An antibody facing this bacterial HTH cro/C1-type domain-containing protein has a mixed surface to match. Nonpolar side chains on its helices lie among acidic ones, and the N-terminal stretch is rich in lysine and arginine. The chemical problem is to cover the nonpolar parts without stranding a charge or a hydrogen-bonding group away from water. Every structure and binding outcome here comes from computation, not measurement.

Target sequence: MRKLRKFKEVLREDLKNPLEAKAYLEVALENYEEDNDTEAFLMALRDVAEAQGGISKLAQRTHLNRQNLYRALSNRGNPKLDTIGIILHGLGFKLSIQTLNQSNVHANH

Starting antibody Fv: VH: QVQLKESGPGLVAPSQSLSITCTVSGFSVQYSHIHWVRQPPGKGLEWLGVIFFRGRTEYNSALMSRLSINRDNSKSQVFLKLNSLQTDDTAIYYCAREYFGRGRGFHYWGQGTLVTVSA VL: DIQMTQSPASLSASVGETVTITCRASENLEDYFAWYQHKQGKSPQLLVYNADTLAEGVPSRFSGSGSGTQFSLKINSLQPEDFGSYYCQHFLVFSITFGGGTKLEIK

Predicted structure:
């Protein structure tokens, strides 16, 4: 008999895989490019952070204040670009630039 | 543009199997959670199941013995199969994209496809 | 499964009125909760997610509130295009379930 599983725990299990987390964040950025929904992108960052050890571990890795990091990744967060960069590095990712209207994403250099 | 479109058989006999294809565009199917929902005539919405971006599936417990969800990432398609059809499986079937996982609801829906199960 | 009790089952109101639809859950959902509008002949449309966040393009006359086990959808200054059915939904556990629906008729 299958036990009830919380939706967020299933998501967290999926996002522990770095390739899955990368893909998740890439989709979040594609959606941001379409709708400028900052809250949705910050939620995606928070989902990955929670899957990879939680906000406390991320704060240790980034040397950011724990409460400031929690606030930055909240529904009402508005982190600066350098904060986003630091968070992405703490999660094992980096910023990169692509040209508009290209179907060549992440596969060719 | 995010789009989903269901394609199904229309009319199916009882005891047969139903196969519906959800074709998506504007996003990568393997990086999304795709849900299936149906609405029987005169009734409310019923959740059927989901395929997660890892490929894990979860099903409505009342239907899980007859239901399967699969996908083909290269074709941008998700498939619903429902076996041992009965007339009360008549419904409009929808596929829907869950936005960013937990708690954000089904942001994009297909137009729906009517399936009638009749002798 | 989590039971989602939606009330009223049907509701008639005039243009310009304010209406409230409620949904009660059998377990604490936190904010894993959404509202949908479903007009006949169309696909369902997400109105509210995370209990109180309006989806893109939804008029500000709609608002969601509540947490835990009690949730409400409020429509201020009802418009003719608001006619249709409304459904609540939880995302806490599998199976995911919808409320039974509320049919809103405009007098």

Residues are numbered sequentially along each chain. H: and L: mark the antibody's heavy and light chains, and unprefixed residues belong to the target. Each round is compared with the working design, the best so far.

## Round 1: L:91 and L:94

Changing L:Phe91 to Leu and L:Phe94 to Gln is predicted to diminish binding greatly. Originally L:Phe91 grazes Phe7, while L:Phe94 covers Phe7 and Val10 and hydrogen-bonds to Arg5, backbone to backbone. The variant cannot be placed reliably. Polar glutamine may suit this nonpolar patch poorly, but the substitutions are not separated, and both are dropped.

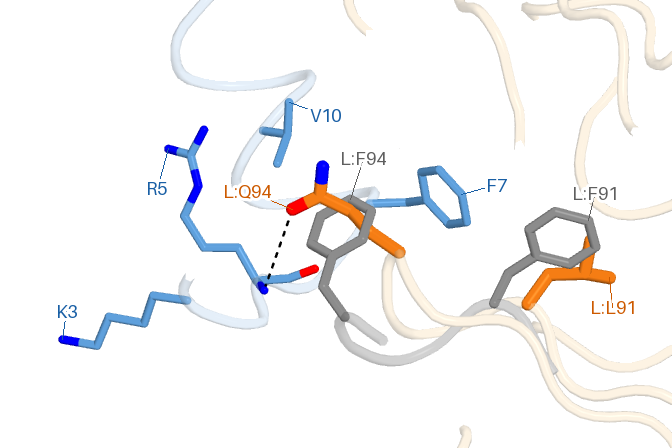
L:Phe94 to Gln and L:Phe91 to Leu near Arg5, Phe7 and Val10, with old side chains gray, new ones orange and target residues blue. In every panel, a dashed line is a polar contact in that particular model; the discussion ignores those that don't recur across predictions.

## Round 2: H:31 and H:97

H:Tyr31 to Ile with H:Arg97 to Leu is expected to hurt. The tyrosine rests against Ala23 and Val27, and the arginine brushes Val27 and Asn31. No dependable complex emerges to explain the loss, and the starting design stays.

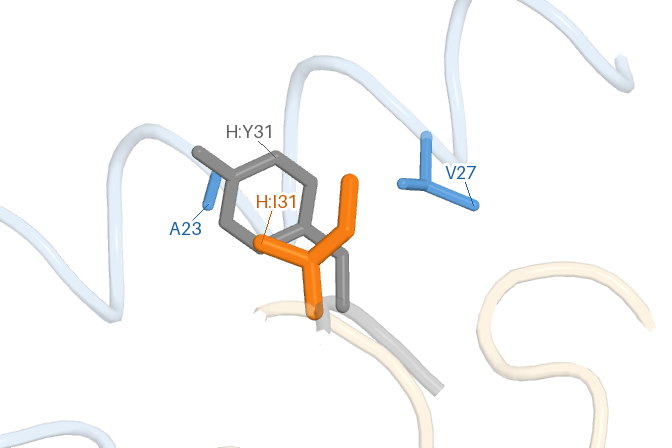
H:Tyr31 to Ile beside Ala23 and Val27.

## Round 3: H:97

On its own, H:Arg97 to Tyr is predicted to boost binding. Tyrosine only skims Val27 and Asn31, as arginine does, but H:Phe27 now meets Val27 and L:Tyr49 hydrogen-bonds to Asp37. The benefit may therefore be indirect, through the seating of neighboring loops. H:Tyr97 joins the working design.

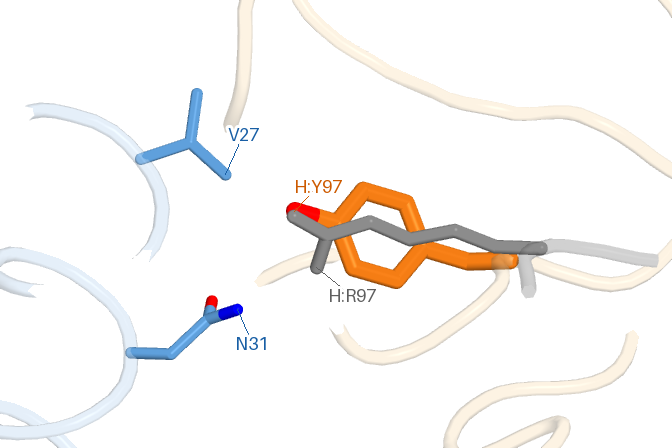
H:Arg97 to Tyr near Val27 and Asn31.

## Round 4: H:53 and H:104

With H:Phe53 to Thr and H:Arg104 to Lys, the antibody is predicted to bind more weakly. Threonine hydrogen-bonds to Glu20 but gives up the ring's contact with Asp14 and Tyr24. Lysine loses arginine's salt bridge to Asp47 and hardly reaches Ala40, and H:Phe27 leaves Val27. Any of these losses could outweigh the new bond; neither substitution is kept.

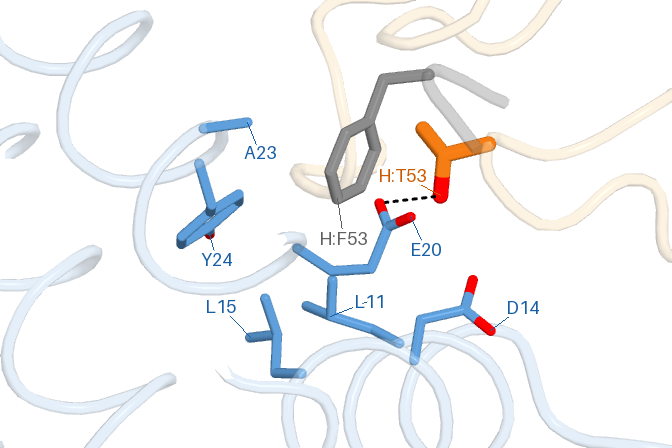
H:Phe53 to Thr among Asp14, Glu20, Ala23 and Tyr24.

## Round 5: H:102

H:Arg102 to Lys is predicted to be harmful. The arginine sits near the like-charged Arg46, whereas lysine forms salt bridges with Asp35 and Asp37 and touches Ala40. H:Arg56 also gains a bridge to Glu13. These favorable-looking contacts do not explain the result, and arginine stays.

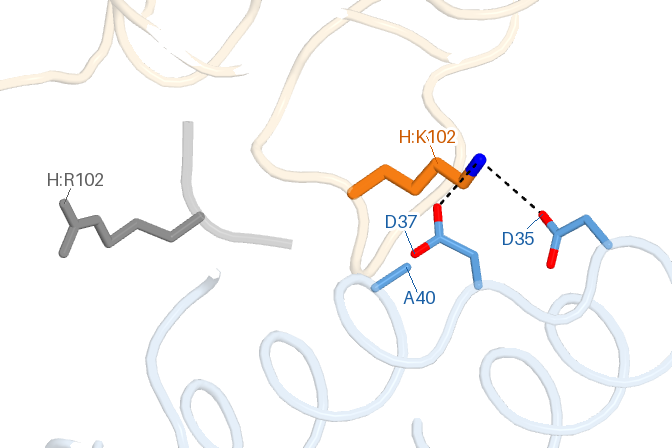
H:Arg102 to Lys near Asp35, Asp37 and Ala40, with the old binder overlaid on the new pose.

## Round 6: H:100, H:101 and L:92

Together, H:Phe100 to Val, H:Gly101 to Val and L:Leu92 to Phe are expected to help. H:Val100 still covers Tyr24 and Val27. Where glycine offers a backbone hydrogen bond to Tyr24, H:Val101 fits against Tyr24, Ala28, Met43 and Ala44. L:Phe92 retains the backbone bond to Phe7 and adds contact with Lys6.

The antibody shifts, bringing H:Phe53 onto Ala23 and Val27. Filling the nonpolar space between helices is a plausible source of the gain, though no substitution is isolated. All three are carried forward.

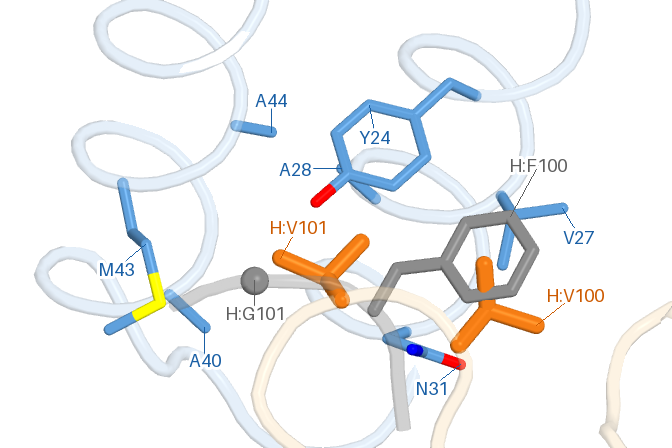
H:Gly101 to Val and H:Phe100 to Val beside Tyr24, Val27, Ala28, Met43 and Ala44.

## Round 7: H:31 and L:93

After H:Tyr31 to Ser and L:Val93 to Thr, the design is predicted to bind more tightly. Tyrosine leans on Val27 and Glu30, while serine hydrogen-bonds to Glu30. Threonine, shaped much like valine, keeps the contacts with Leu4, Arg5 and Lys6. Small hydroxyl-bearing residues may suit these charged surroundings, and both are adopted.

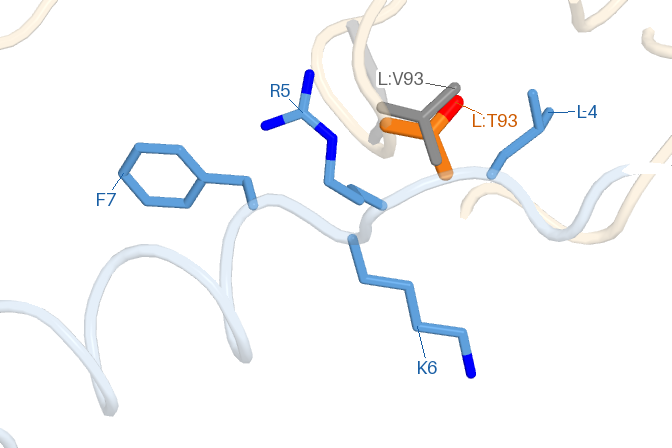
L:Val93 to Thr alongside Leu4, Arg5, Lys6 and Phe7.

## Round 8: L:32, L:92 and L:94

L:Tyr32 to Phe, L:Phe92 to Glu and L:Phe94 to Arg are jointly predicted to diminish binding. L:Phe32 keeps Phe7 but loses Lys8. In a shifted pose, L:Glu92 pairs with Arg2, and L:Arg94 abandons Phe7 and Val10. The backbone bonds to Arg5 and Phe7 disappear, as does the H:Glu58 bridge to Arg5. New charge pairing apparently cannot replace that close fit, so the set is discarded.

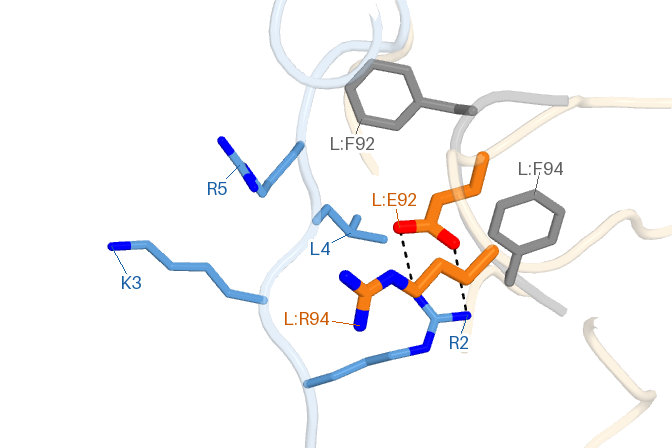
L:Phe92 to Glu and L:Phe94 to Arg near Arg2, Leu4 and Arg5, with the old binder overlaid on the new pose.

## Round 9: H:32, H:102 and L:94

Combining H:Ser32 to Ala, H:Arg102 to Lys and L:Phe94 to Val is predicted to be helpful. Neither residue at H:32 touches the target steadily, and lysine preserves the bridge that arginine now makes to Asp35. Valine keeps the Arg5 backbone bond and covers Phe7 and Val10, so a ring seems unnecessary there.

The contacts do not account for the gain, and the lysine is expected to hurt when tried alone in round 5's earlier background. All three enter the working design.

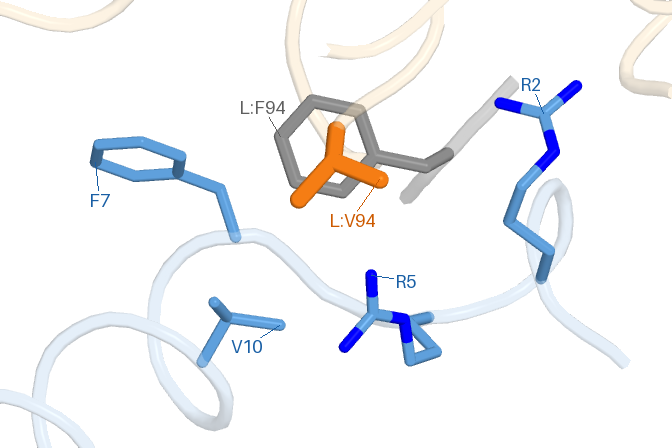
L:Phe94 to Val beside Arg5, Phe7 and Val10.

## Round 10: H:30, H:53 and L:94

H:Gln30 to Gly, H:Phe53 to Tyr and L:Val94 to Leu are predicted to be harmless as a group. Glycine forfeits a hydrogen bond to the Asn108 backbone. Tyrosine keeps the ring against Ala23, Tyr24 and Val27 and adds a bond to the Tyr24 backbone, while leucine extends its contact to Arg5. Gains and losses may cancel, and nothing is adopted.

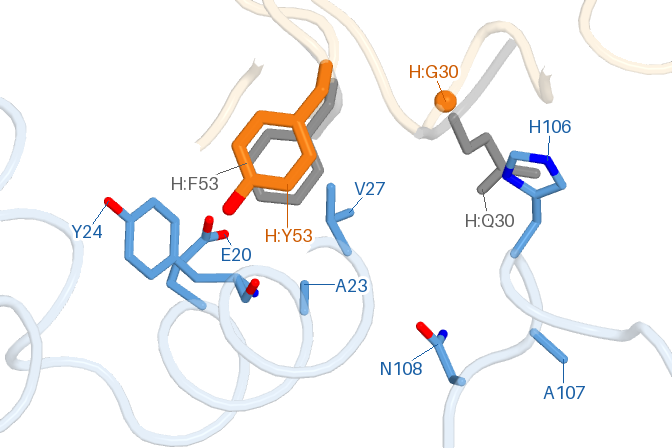
H:Phe53 to Tyr and H:Gln30 to Gly near Ala23, Tyr24, Val27 and Asn108.

## Round 11: H:52 and L:32

Little change in binding is expected from H:Phe52 to Gln with L:Tyr32 to Ser. Glutamine only grazes Phe7, which the ring contacts directly, and serine lets go of Lys8. H:Lys102 gains a bridge to Asp37. Both rings appear dispensable, but without a gain they remain.

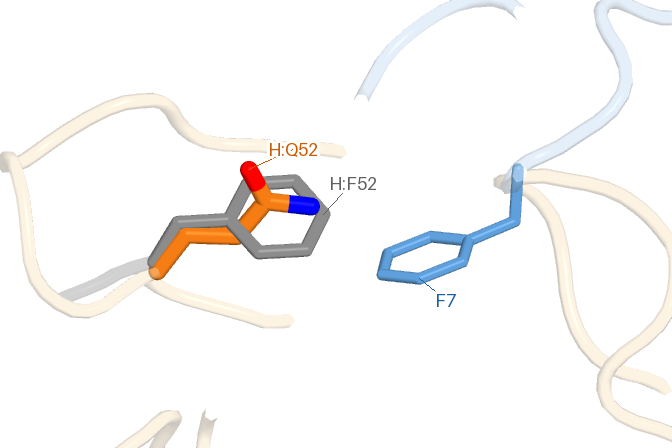
H:Phe52 to Gln next to Phe7.

## Round 12: H:30, H:53 and L:92

The combination of H:Gln30 to Ser, H:Phe53 to Tyr and L:Phe92 to Asp is expected to hurt. The heavy-chain contacts change much as in round 10. Aspartate, however, loses both Lys6 and the backbone bond to Phe7, and L:Thr93 slips off Leu4. That makes L:Asp92 the likeliest cause, and the working design stands.

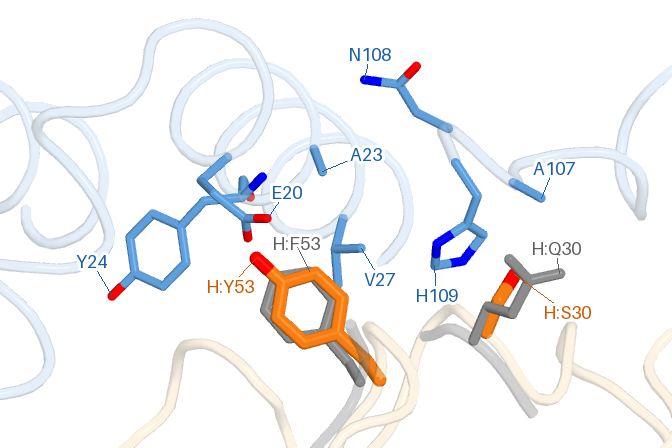
H:Phe53 to Tyr and H:Gln30 to Ser near Ala23, Tyr24, Val27 and Asn108.

## Round 13: H:53 and L:94

Given H:Phe53 to Leu and L:Val94 to Leu, the antibody is predicted to bind far more weakly. H:Leu53 touches Ala23 and Tyr24 but misses Val27. The pose shifts, parting H:Ser31 from Glu30 and H:Arg104 from Phe7. L:Leu94 keeps valine's contacts and is tolerated in round 10, so suspicion falls on losing the ring at H:53. Both are dropped.

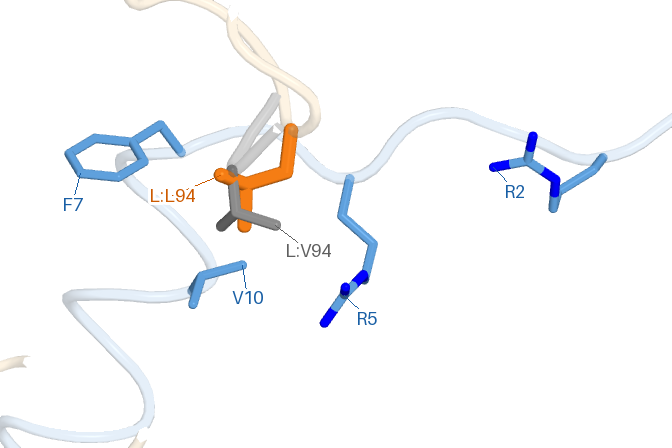
L:Val94 to Leu beside Arg5, Phe7 and Val10.

## Round 14: H:31 and L:94

Predicted binding holds about steady with H:Ser31 to Lys and L:Val94 to Ile. Lysine replaces the hydrogen bond to Glu30 with a salt bridge, perhaps an even trade at a site open to water. Isoleucine preserves valine's contacts and also leans on Arg5. Neither is retained.

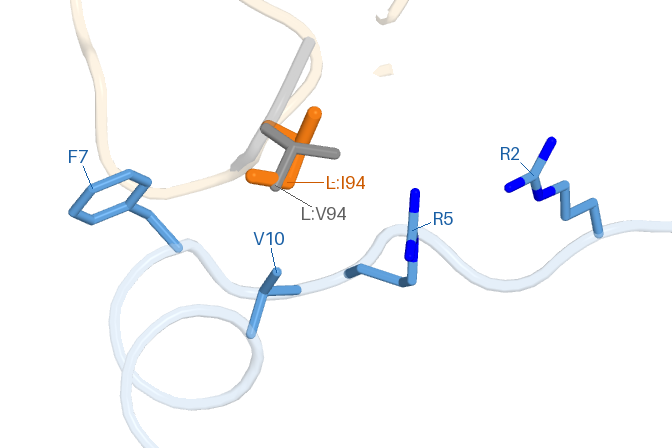
L:Val94 to Ile beside Arg5, Phe7 and Val10.

## Round 15: H:31, H:56 and L:95

H:Ser31 to Asp, H:Arg56 to Ser and L:Ser95 to Tyr are predicted to be neutral overall. Aspartate stays on Val27 without bonding to Glu30. Removing the arginine costs a bridge to Asp14 but also ends its closeness to the like-charged Arg5, which may compensate. Tyrosine, like serine, remains marginal near Lys3. The working design is unchanged.

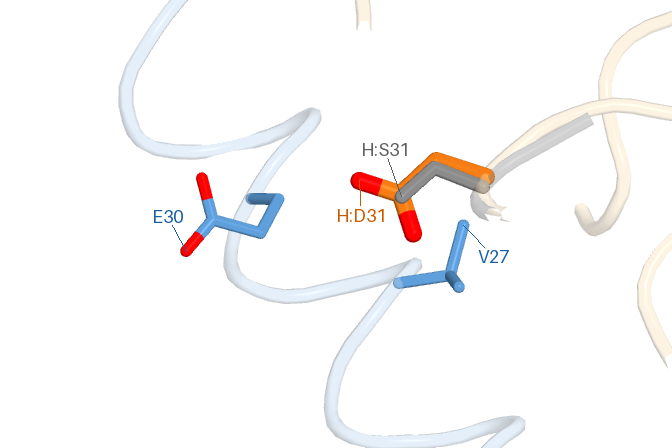
H:Ser31 to Asp near Val27 and Glu30.

## Round 16: L:32 and L:95

L:Tyr32 to Glu with L:Ser95 to Ala is expected neither to help nor to hurt. Glutamate swaps the ring's contact with Lys8 for a salt bridge, and alanine loses a faint touch on Lys3. The cost of stripping water from the charges may offset their attraction. Neither is carried forward.

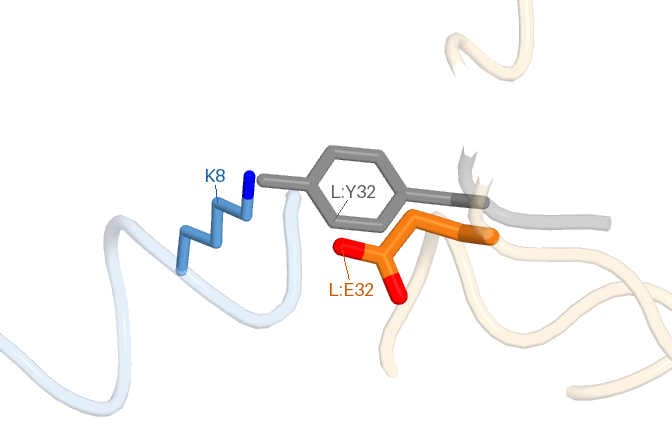
L:Tyr32 to Glu facing Lys8.

## Round 17: L:32 and L:92

Pairing L:Tyr32 to Glu with L:Phe92 to Arg is predicted to leave binding much the same. Glutamate again bridges to Lys8. Arginine lies against Lys6 despite their like charges and keeps the Phe7 backbone bond, unlike the acidic residues tried here. Preserving that geometry may matter more than complementing charge. The pair is not adopted.

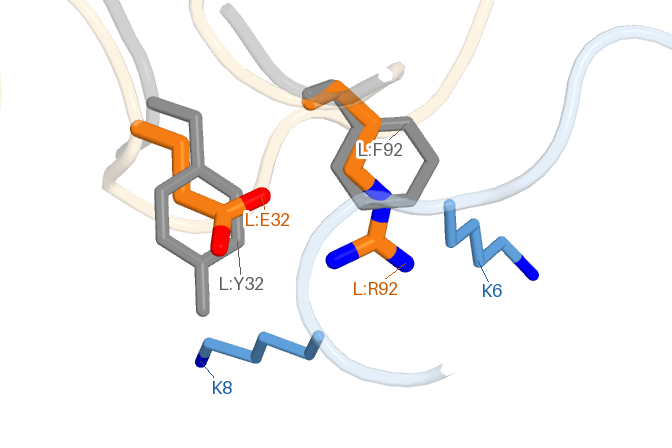
L:Phe92 to Arg and L:Tyr32 to Glu near Lys6 and Lys8.

## Round 18: H:53, H:99 and H:100

H:Phe53 to Tyr, H:Tyr99 to Thr and H:Val100 to Arg are predicted to diminish binding severely. Beforehand, H:Phe53 and H:Val100 both cover Tyr24 and Val27, and H:Tyr99 brushes Asn31; afterward, the complex has no reliable arrangement. Since H:Tyr53 is tolerated in round 10, a long, charged residue at H:100 is a plausible culprit, though H:Thr99 may contribute. All three are discarded.

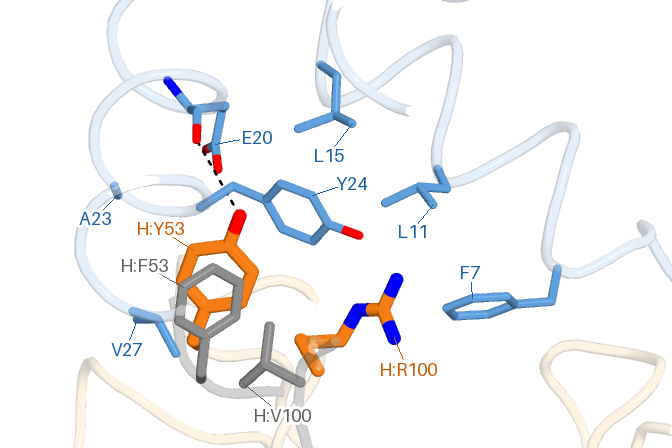
H:Phe53 to Tyr and H:Val100 to Arg near Ala23, Tyr24 and Val27.

## What the target asks of a binder

The round 9 design is the best overall and is predicted to bind far more tightly than the start, with a confidently modelled interface.

Final antibody Fv: VH: QVQLKESGPGLVAPSQSLSITCTVSGFSVQSAHIHWVRQPPGKGLEWLGVIFFRGRTEYNSALMSRLSINRDNSKSQVFLKLNSLQTDDTAIYYCAYEYVVKGRGFHYWGQGTLVTVSA VL: DIQMTQSPASLSASVGETVTITCRASENLEDYFAWYQHKQGKSPQLLVYNADTLAEGVPSRFSGSGSGTQFSLKINSLQPEDFGSYYCQHFFTVSITFGGGTKLEIK

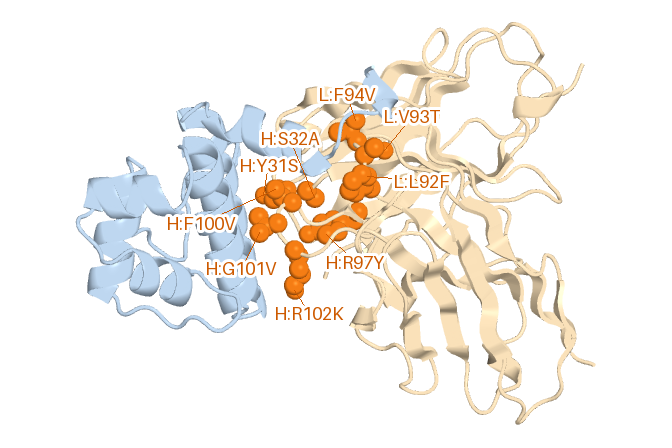
The final complex, with the target pale blue, the antibody pale orange and side chains that differ from the start as orange spheres.

The predictions favor covering two patches, although most of the evidence comes from grouped substitutions. On the helical face around Tyr24, Val27 and Ala28, they favor an aromatic ring at H:53 and compact nonpolar residues at H:100 and H:101, with tyrosine nearby at H:97. At the N-terminal stretch, they favor backbone hydrogen bonds from L:92 to Phe7 and from L:94 to Arg5. Phenylalanine or arginine at L:92 preserves the first, and valine, leucine or isoleucine at L:94 preserves the second while covering Phe7 and Val10.

H:31 and L:32 accept varied polar residues, and extra salt bridges bring no dependable predicted gain. The changes to avoid, on these predictions, are an acid at L:92, a polar or charged residue at L:94, loss of the ring at H:53 and, more tentatively, arginine at H:100.